A nanobody against a Corynebacterium ComF family protein

The starting design was a 124-residue nanobody that sat against a ComF family protein from Corynebacterium, with its CDR3 paired along a target β-strand and its other two CDRs resting on nearby loops. All structures and effects described here were predicted, and none rests on a binding measurement.

Target sequence: MSAKERGSGEARRIMGAVFAAAVRRLASDGHIMPPEITPVILIPAPTRSSSRRQRGGDPVTIACDFACSQLPSSSVLPLVRIGGRTRDSAELGASQRRRNLSGHIVPQTEFKRGISDKLRQRCAQATVILVDDVATTGATAAETELVAASLGIRIDMVLVLARA

Starting nanobody: QVQLVESGGGLVQPGGSLRLSCAASGFTFSKHAMNWVRQPPGKGLEWVSGISPGGDSTTYADSVEGRFTIIRDNDKKMVYLQMTSLKTEDTAVYYCARERFYIKALGVPIIQVEGQGTQVTVSS

The predicted pose of the binder on its target:
Amino acid sequence: MSAKERGSGEARRIMGAVFAAAVRRLASDGHIMPPEITPVILIPAPTRSSSRRQRGGDPVTIACDFACSQLPSSSVLPLVRIGGRTRDSAELGASQRRRNLSGHIVPQTEFKRGISDKLRQRCAQATVILVDDVATTGATAAETELVAASLGIRIDMVLVLARA
Amino acid sequence: QVQLVESGGGLVQPGGSLRLSCAASGFTFSKHAMNWVRQPPGKGLEWVSGISPGGDSTTYADSVEGRFTIIRDNDKKMVYLQMTSLKTEDTAVYYCARERFYIKALGVPIIQVEGQGTQVTVSS
């Protein structure tokens, strides 16, 4: 394993520990239910799907995996991605095509036809937290929330490490 | 669509009491910590009180502690603010609000106002 790959993995573990600590702090301060009572589902903020094929995978998703390993009965739900494929653009009108030039948020491929009743129920019985490392405007969070709602999933809180 | 509808405000004399109500819909109420915030005339928003999702932990601003009580009813999707010993400086528009964003670097959740509020006026 190269030094770059070891450094990236350690950075993801550190970020995951920070996310877990933030979840613990939110619970201890009374902002969310304790994870021991109400499980946490982390939804990683969307990234471009083509960049997710690069070595190491999606950094926010990997960090969420580490965070959930430190939390009881918690899991990661990679619900969304940034779309931008030519086929998706060709099905849109001109004004929506302009929005799609930089990508827009769509369900992950396995959720294009919706989500199972079991997954929907699991989310309903959990604290669902959208997670990202840096937020700039909140537009990504707002668009993700709309996509999740169209699938029957309500995002309860948005957790970011910093604002840009 | 998320809705928070505040009511119960009015005109009251110093030393009086009011009970504010907030009806919530469009989100899973029992999963959210709820807060009261207020906006005095010509001033910014001021946090008043908070209550945990289960209702077992409450917090108050120093200026209202001992005079105000926050209560929630998860079955009815309601949050209340029982106000007593009201003072003229309590005059404000009162909003109930949920916590939506947490920025780790700031160390506190961001409270987002989503309703129209209810006016409380404390005057002789």
């Amino acid at each position: 394993m190269s030094a770059k790959e070891r450094g990236s993995g350690e950075a993801r573990r550190i970020m995951g520990a920070v996310f877990a600590a933030a979840v613990r702090r939110l619970a201890s301060d009374g902002h969310i239910m304790p994870p021991e009572i109400t499980p946490v589902i982390l939804i990683p903020a969307p990234t471009r799907s083509s960049s997710r094929r690069q070595r190491g995978g999606d950094p926010v998703t990997i960090a969420c995996d580490f965070a959930c390993s430190q939390l009881p009965s918690s899991s990661v739900l990679p619900l969304v991605r940034i779309g931008g494929r030519t086929r998706d653009s060709a099905e849109l009108g001109a004004s929506q095509r302009r929005r799609n030039l930089s990508g827009h948020i769509v369900p992950q491929t396995e959720f294009k036809r919706g989500i199972s009743d079991k997954l929907r129920q699991r989310c309903a019985q959990a604290t669902v937290i959208l997670v990202d490392d840096v937020a700039t405007t909140g537009a990504t969070a707002a668009e993700t929330e709309l996509v999740a709602a169209s699938l029957g999933i309500r995002i309860d809180m948005v957790l970011v490490l910093a604002r840009a | 669509q998320v809705q928070l509808v505040e009511s119960g405000g009015g005109l009251v004399q110093p030393g009086g009491s009011l009970r504010l109500s907030c009806a919530a819909s469009g989100f899973t109420f029992s999963k959210h910590a709820m807060n009261w915030v207020r906006q005095p005339p010509g001033k910014g928003l001021e946090w008043v009180s908070g209550i945990s999702p289960g209702g077992d932990s409450t917090t108050y601003a120093d200026s209202v502690e001992g005079r105000f009580t926050i209560i929630r009813d998860n079955d009815k999707k309601m949050v209340y603010l029982q106000m007593t010993s009201l003072k003229t400086e309590d005059t404000a528009v009162y909003y109930c609000a949920r916590e939506r964003f947490y920025i780790k670097a700031l160390g506190v959740p961001i409270i987002q106002v989503e309703g129209q509020g209810t006016q409380v006026t404390v005057s002789s």

Numbering is sequential along each chain, not by an antibody scheme. Binder residues Arg100, Tyr102, Lys104 and Ala105 made backbone hydrogen bonds to the target stretch from Val158 to Leu161. Nearby, binder Ala33, Pro53, Glu99 and Pro109 gathered around target His31, while binder Lys31 and His32 lay against target Asp156. Each mutant was compared with its parent, the best design up to that point.

The first mutant, S30R, replaced a CDR1 serine that had no steady contact with the target. The predicted effect was positive, and it became the parent. Arg30 only grazed target Ala124, and binder Tyr102 lost its contact with target Ala22, so the contacts offered no clear explanation.

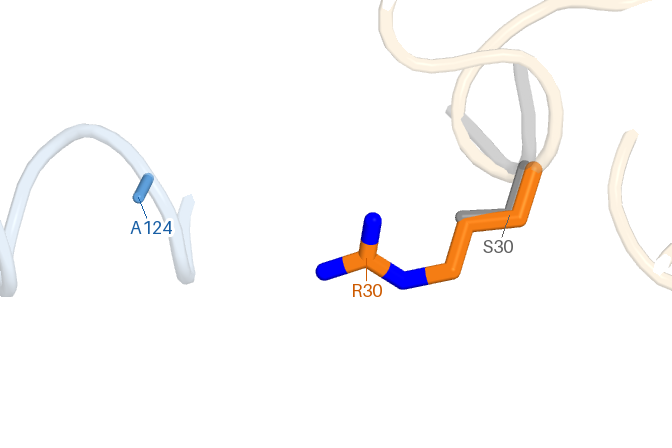
S30R beside target Ala124, with the old side chain in gray, the new one in orange and the target in blue. These views use one predicted model apiece and draw its polar contacts as dashes; the discussion ignores those that don't recur across predictions.

I103Q+P109S changed an isoleucine lying against target Val160, Ala162 and Arg163, and a proline resting on target His31. The modelled interaction got much weaker. The nanobody adopted a different pose, with Gln103 making no lasting contact and Ser109 forming a backbone hydrogen bond to target Ala162. Lost nonpolar packing was a plausible cause, though the two substitutions could not be separated.

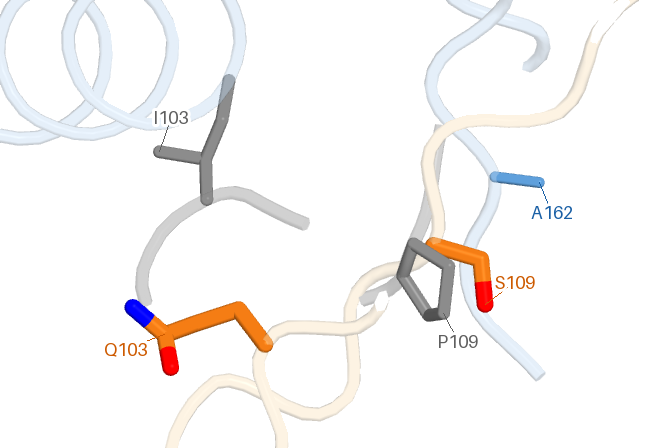
I103Q+P109S near target Ala162, with the old binder laid onto the new pose.

F101P removed a ring that covered target Val158 and Val160. This was predicted to be severely damaging, and the nanobody could no longer be placed reliably. Proline lacks an amide hydrogen and restricts the backbone, so it probably disrupted the paired strand.

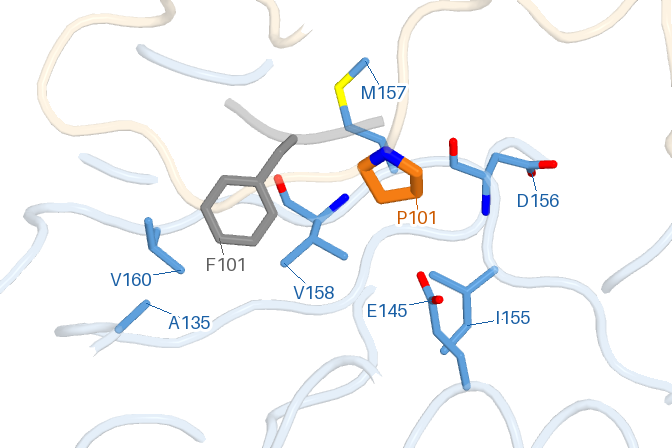
F101P laid onto the parent's pose, near target Met157, Val158 and Val160.

In Y102W, the outgoing tyrosine touched target Leu26 and Leu159 and paired its backbone with Val158 and Val160. The predicted effect was negative. Tryptophan kept those contacts and also reached target Ala22 and Arg25, while binder Phe101 picked up target Ala141. The larger ring may have fitted less comfortably against the helix, but the contacts alone did not explain the decline.

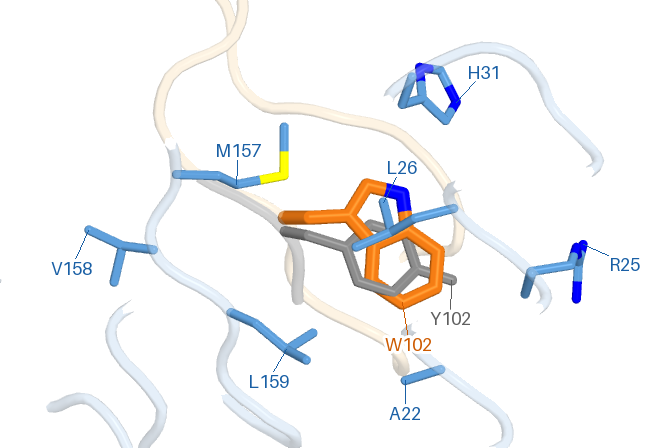
Y102W among target Ala22, Arg25, Leu26 and Leu159.

R100L replaced the arginine that formed a salt bridge with target Glu145 and a backbone hydrogen bond with Val158. The modelled interaction became far weaker, with no dependable pose. Leucine cannot pair with a carboxylate, which suggested that the salt bridge helped anchor CDR3.

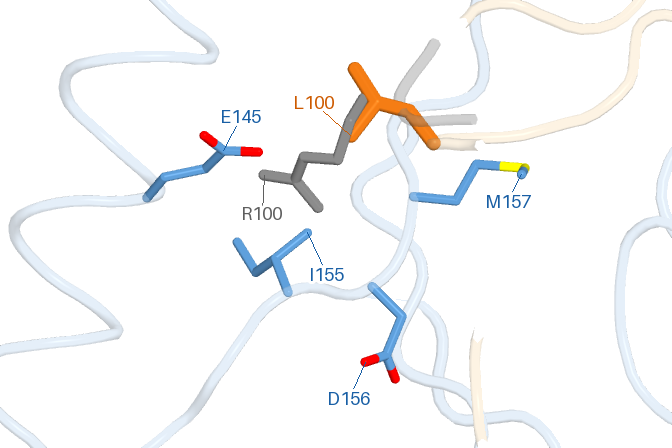
R100L laid onto the parent's pose, with target Glu145, Ile155, Asp156 and Met157.

A33G took away a methyl group that sat against target His31. The predicted effect was strongly negative. Gly33 scarcely reached the histidine, although binder Gly26 gained a backbone hydrogen bond to target Arg154 and binder Tyr102 regained target Ala22. The methyl probably filled a small space beside the ring, and glycine may also have loosened the backbone.

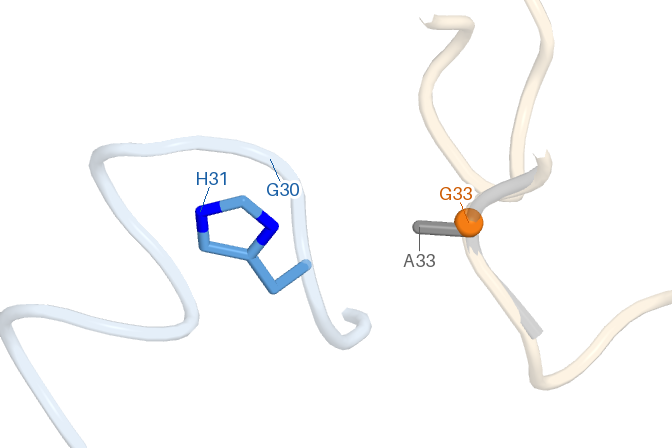
A33G next to target Gly30 and His31.

K31R exchanged a lysine that formed a salt bridge with target Asp156 and hydrogen-bonded to the backbone of Cys123, Ala124 and Ala126. The modelled interaction got weaker. Arginine still lay against Asp156 and bonded to Ala124 and Ala126, but the salt bridge and the Cys123 bond were gone. Despite carrying the same charge, its broad guanidinium apparently suited this site less well.

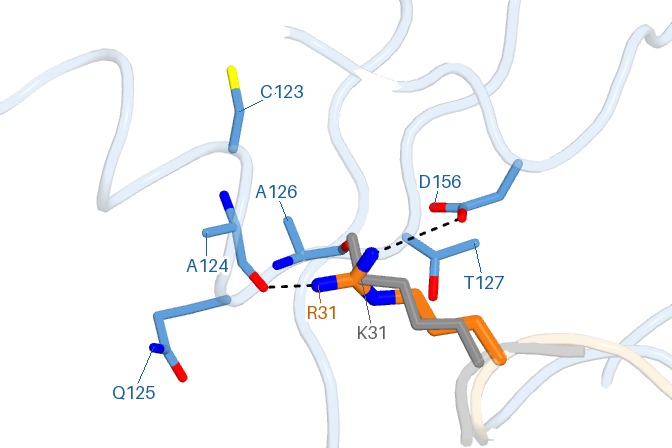
K31R with target Cys123, Ala124, Ala126 and Asp156.

F101H altered the phenylalanine lying over target Val158 and Val160. It was predicted to be highly damaging. Histidine held on to Val158 alone, and its polar ring was probably a poor match for this nonpolar face of the strand.

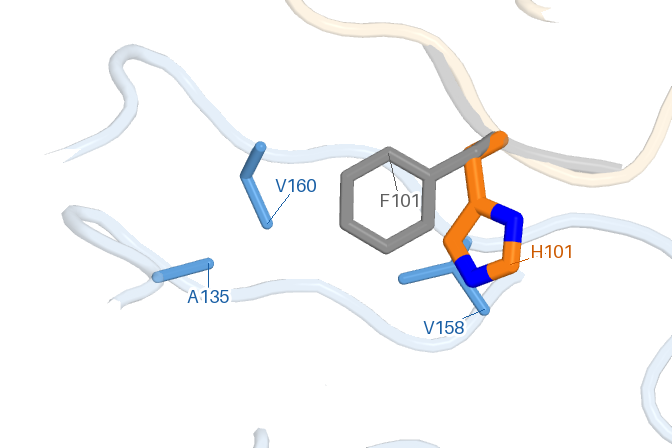
F101H beside target Ala135, Val158 and Val160.

With Y102N, the ring that met target Leu26 and Leu159 gave way to a short amide. A large negative effect was predicted, and no convincing pose emerged. Taken with the tryptophan result, this suggested a site that needed filling by something close to tyrosine in size.

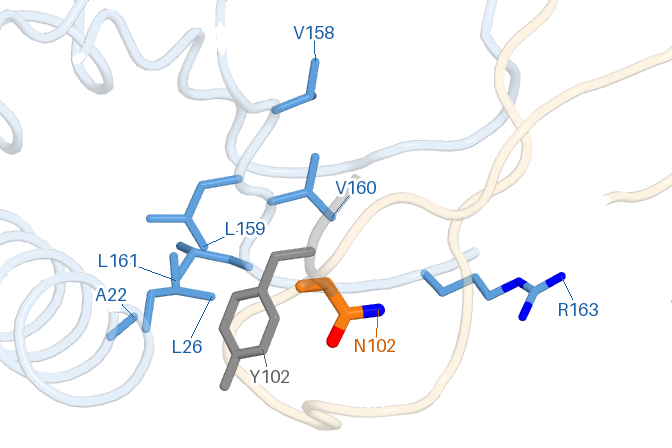
Y102N with target Ala22, Leu26, Val158, Leu159 and Val160.

P109T replaced the proline bordering target His31. The modelled interaction weakened. Threonine still touched the histidine, and contacts appeared elsewhere, including a hydrogen bond from binder His32 to target Asp156. These changes did not account for the loss; proline may have helped by holding CDR3 in shape.

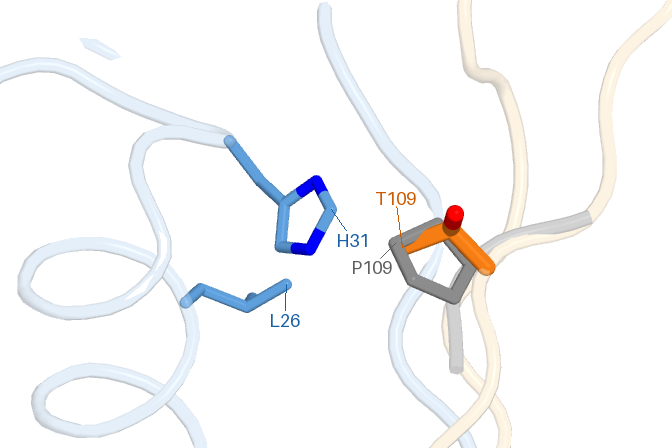
P109T near target Leu26 and His31.

K31H+K104R changed two binder lysines. Lys31 engaged target Asp156 and the backbone around Ala124, while Lys104 leaned on target Leu161 and paired its backbone with Val160. The combination was predicted to be advantageous and became the parent, with Arg30 retained. The binder's new His31 hydrogen-bonded to target Asp156 and the Ala126 backbone, and its neighbour His32 also bonded to Asp156. Arg104 kept the lysine's contacts and added target Val18. Either the rearranged hydrogen bonds or the added packing could have helped, as neither substitution was tried alone.

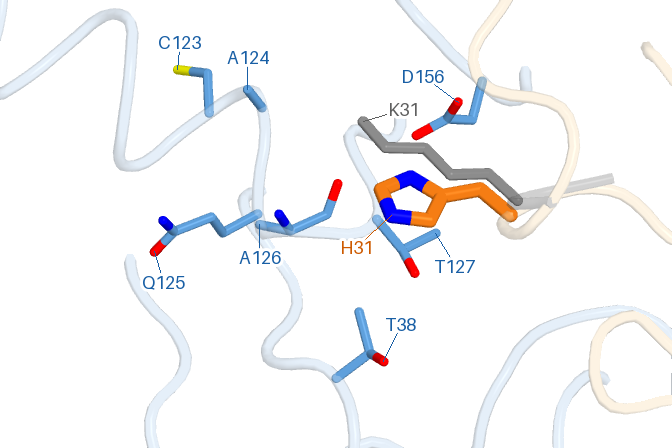
K31H among target Ala124, Ala126, Thr127 and Asp156.

R30P removed the arginine that, in this parent, brushed target Met33, Ala124 and Gln125. Here the predicted effect was negative. Proline made no stable contact, and binder Phe101 lost touch with target Val160. Arginine had now outranked both serine and proline, perhaps because its length let it reach the target from the rim.

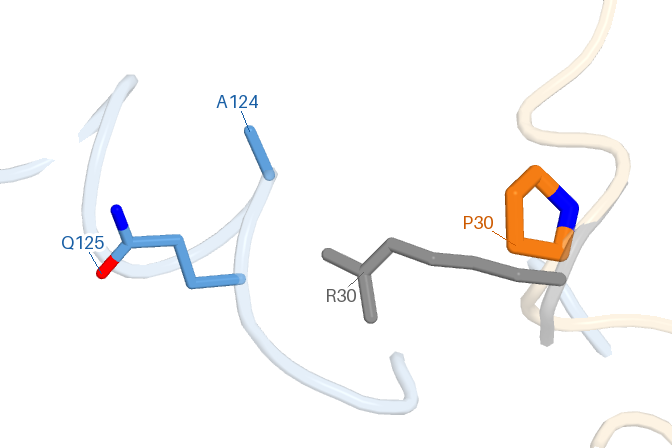
R30P beside target Ala124 and Gln125.

F27E put a charge in place of a phenylalanine that only skimmed target Arg154. The modelled interaction got much weaker. Glu27 found no steady partner, binder His31 lost its hold on target Asp156, and binder Phe101 came off target Val160. Phenylalanine at this position often supports CDR1 from within, so the damage was probably indirect.

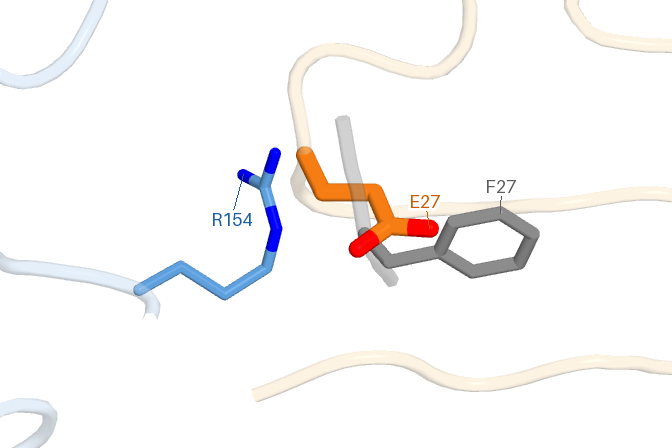
F27E with target Arg154.

F101M swapped the ring on target Val158 and Val160 for a flexible, nonpolar chain. The modelled interaction got stronger, and this mutant became the parent. Methionine touched only Val158, just as histidine had, so contacts did not explain their opposite outcomes. A hydrophobic side chain able to adapt to the surface may have been what mattered.

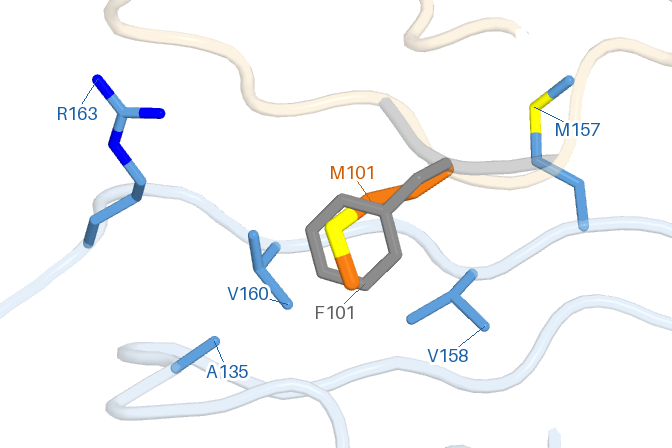
F101M near target Ala135, Met157, Val158 and Val160.

S52G+M101Y changed the CDR2 serine resting on target Gly30 and the methionine on target Val158. The pair was predicted to be damaging. Gly52 made only glancing contact with Gly30, while Tyr101 stayed on Val158. The cost could have come from the lost serine packing, the stiffer and more polar tyrosine, or both.

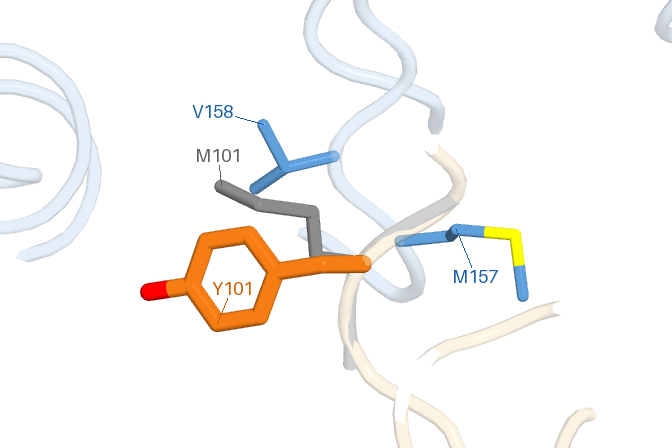
M101Y against target Met157 and Val158.

E99K reversed the charge of a glutamate that lay against target His31 and hydrogen-bonded to it. The predicted effect was strongly negative, leaving no trustworthy pose. Lysine's side chain cannot accept a hydrogen bond, and it probably upset the cluster around that histidine.

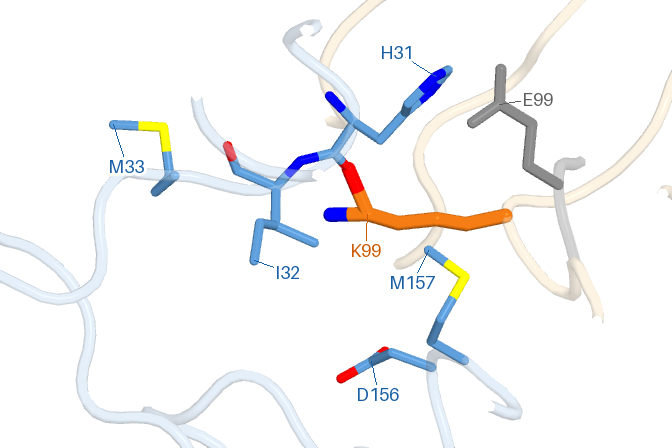
E99K with target His31, Ile32, Met33 and Asp156.

The best design overall was S30R+K31H+F101M+K104R. Its modelled interaction was far stronger than that of the start, and its interface was predicted with confidence.

Final nanobody: QVQLVESGGGLVQPGGSLRLSCAASGFTFRHHAMNWVRQPPGKGLEWVSGISPGGDSTTYADSVEGRFTIIRDNDKKMVYLQMTSLKTEDTAVYYCARERMYIRALGVPIIQVEGQGTQVTVSS

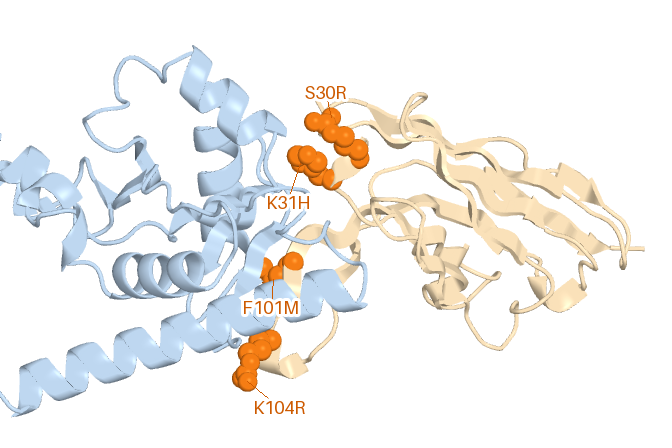
The final complex, with the target in pale blue, the binder in pale orange and the side chains that differ from the start as orange spheres.

Against this target, the predictions favored a CDR3 that paired its backbone with target Val158 to Leu161. Along that segment they preferred binder Arg100 facing target Glu145, a flexible hydrophobic residue at 101, and tyrosine at 102 against target Leu26 and Leu159. Around target His31, they favored the binder's glutamate at 99, alanine at 33 and proline at 109. In CDR1, they preferred phenylalanine at 27, probably as internal support, and arginine at 30. Support for binder His31, Ser52, Ile103 and Arg104 came only from paired substitutions and was less certain. The changes to avoid, by these predictions, were proline or histidine at 101, a bulkier ring or short amide at 102, glycine at 33, arginine at 31, an acid at 27, and loss of the original charge at 99 or 100.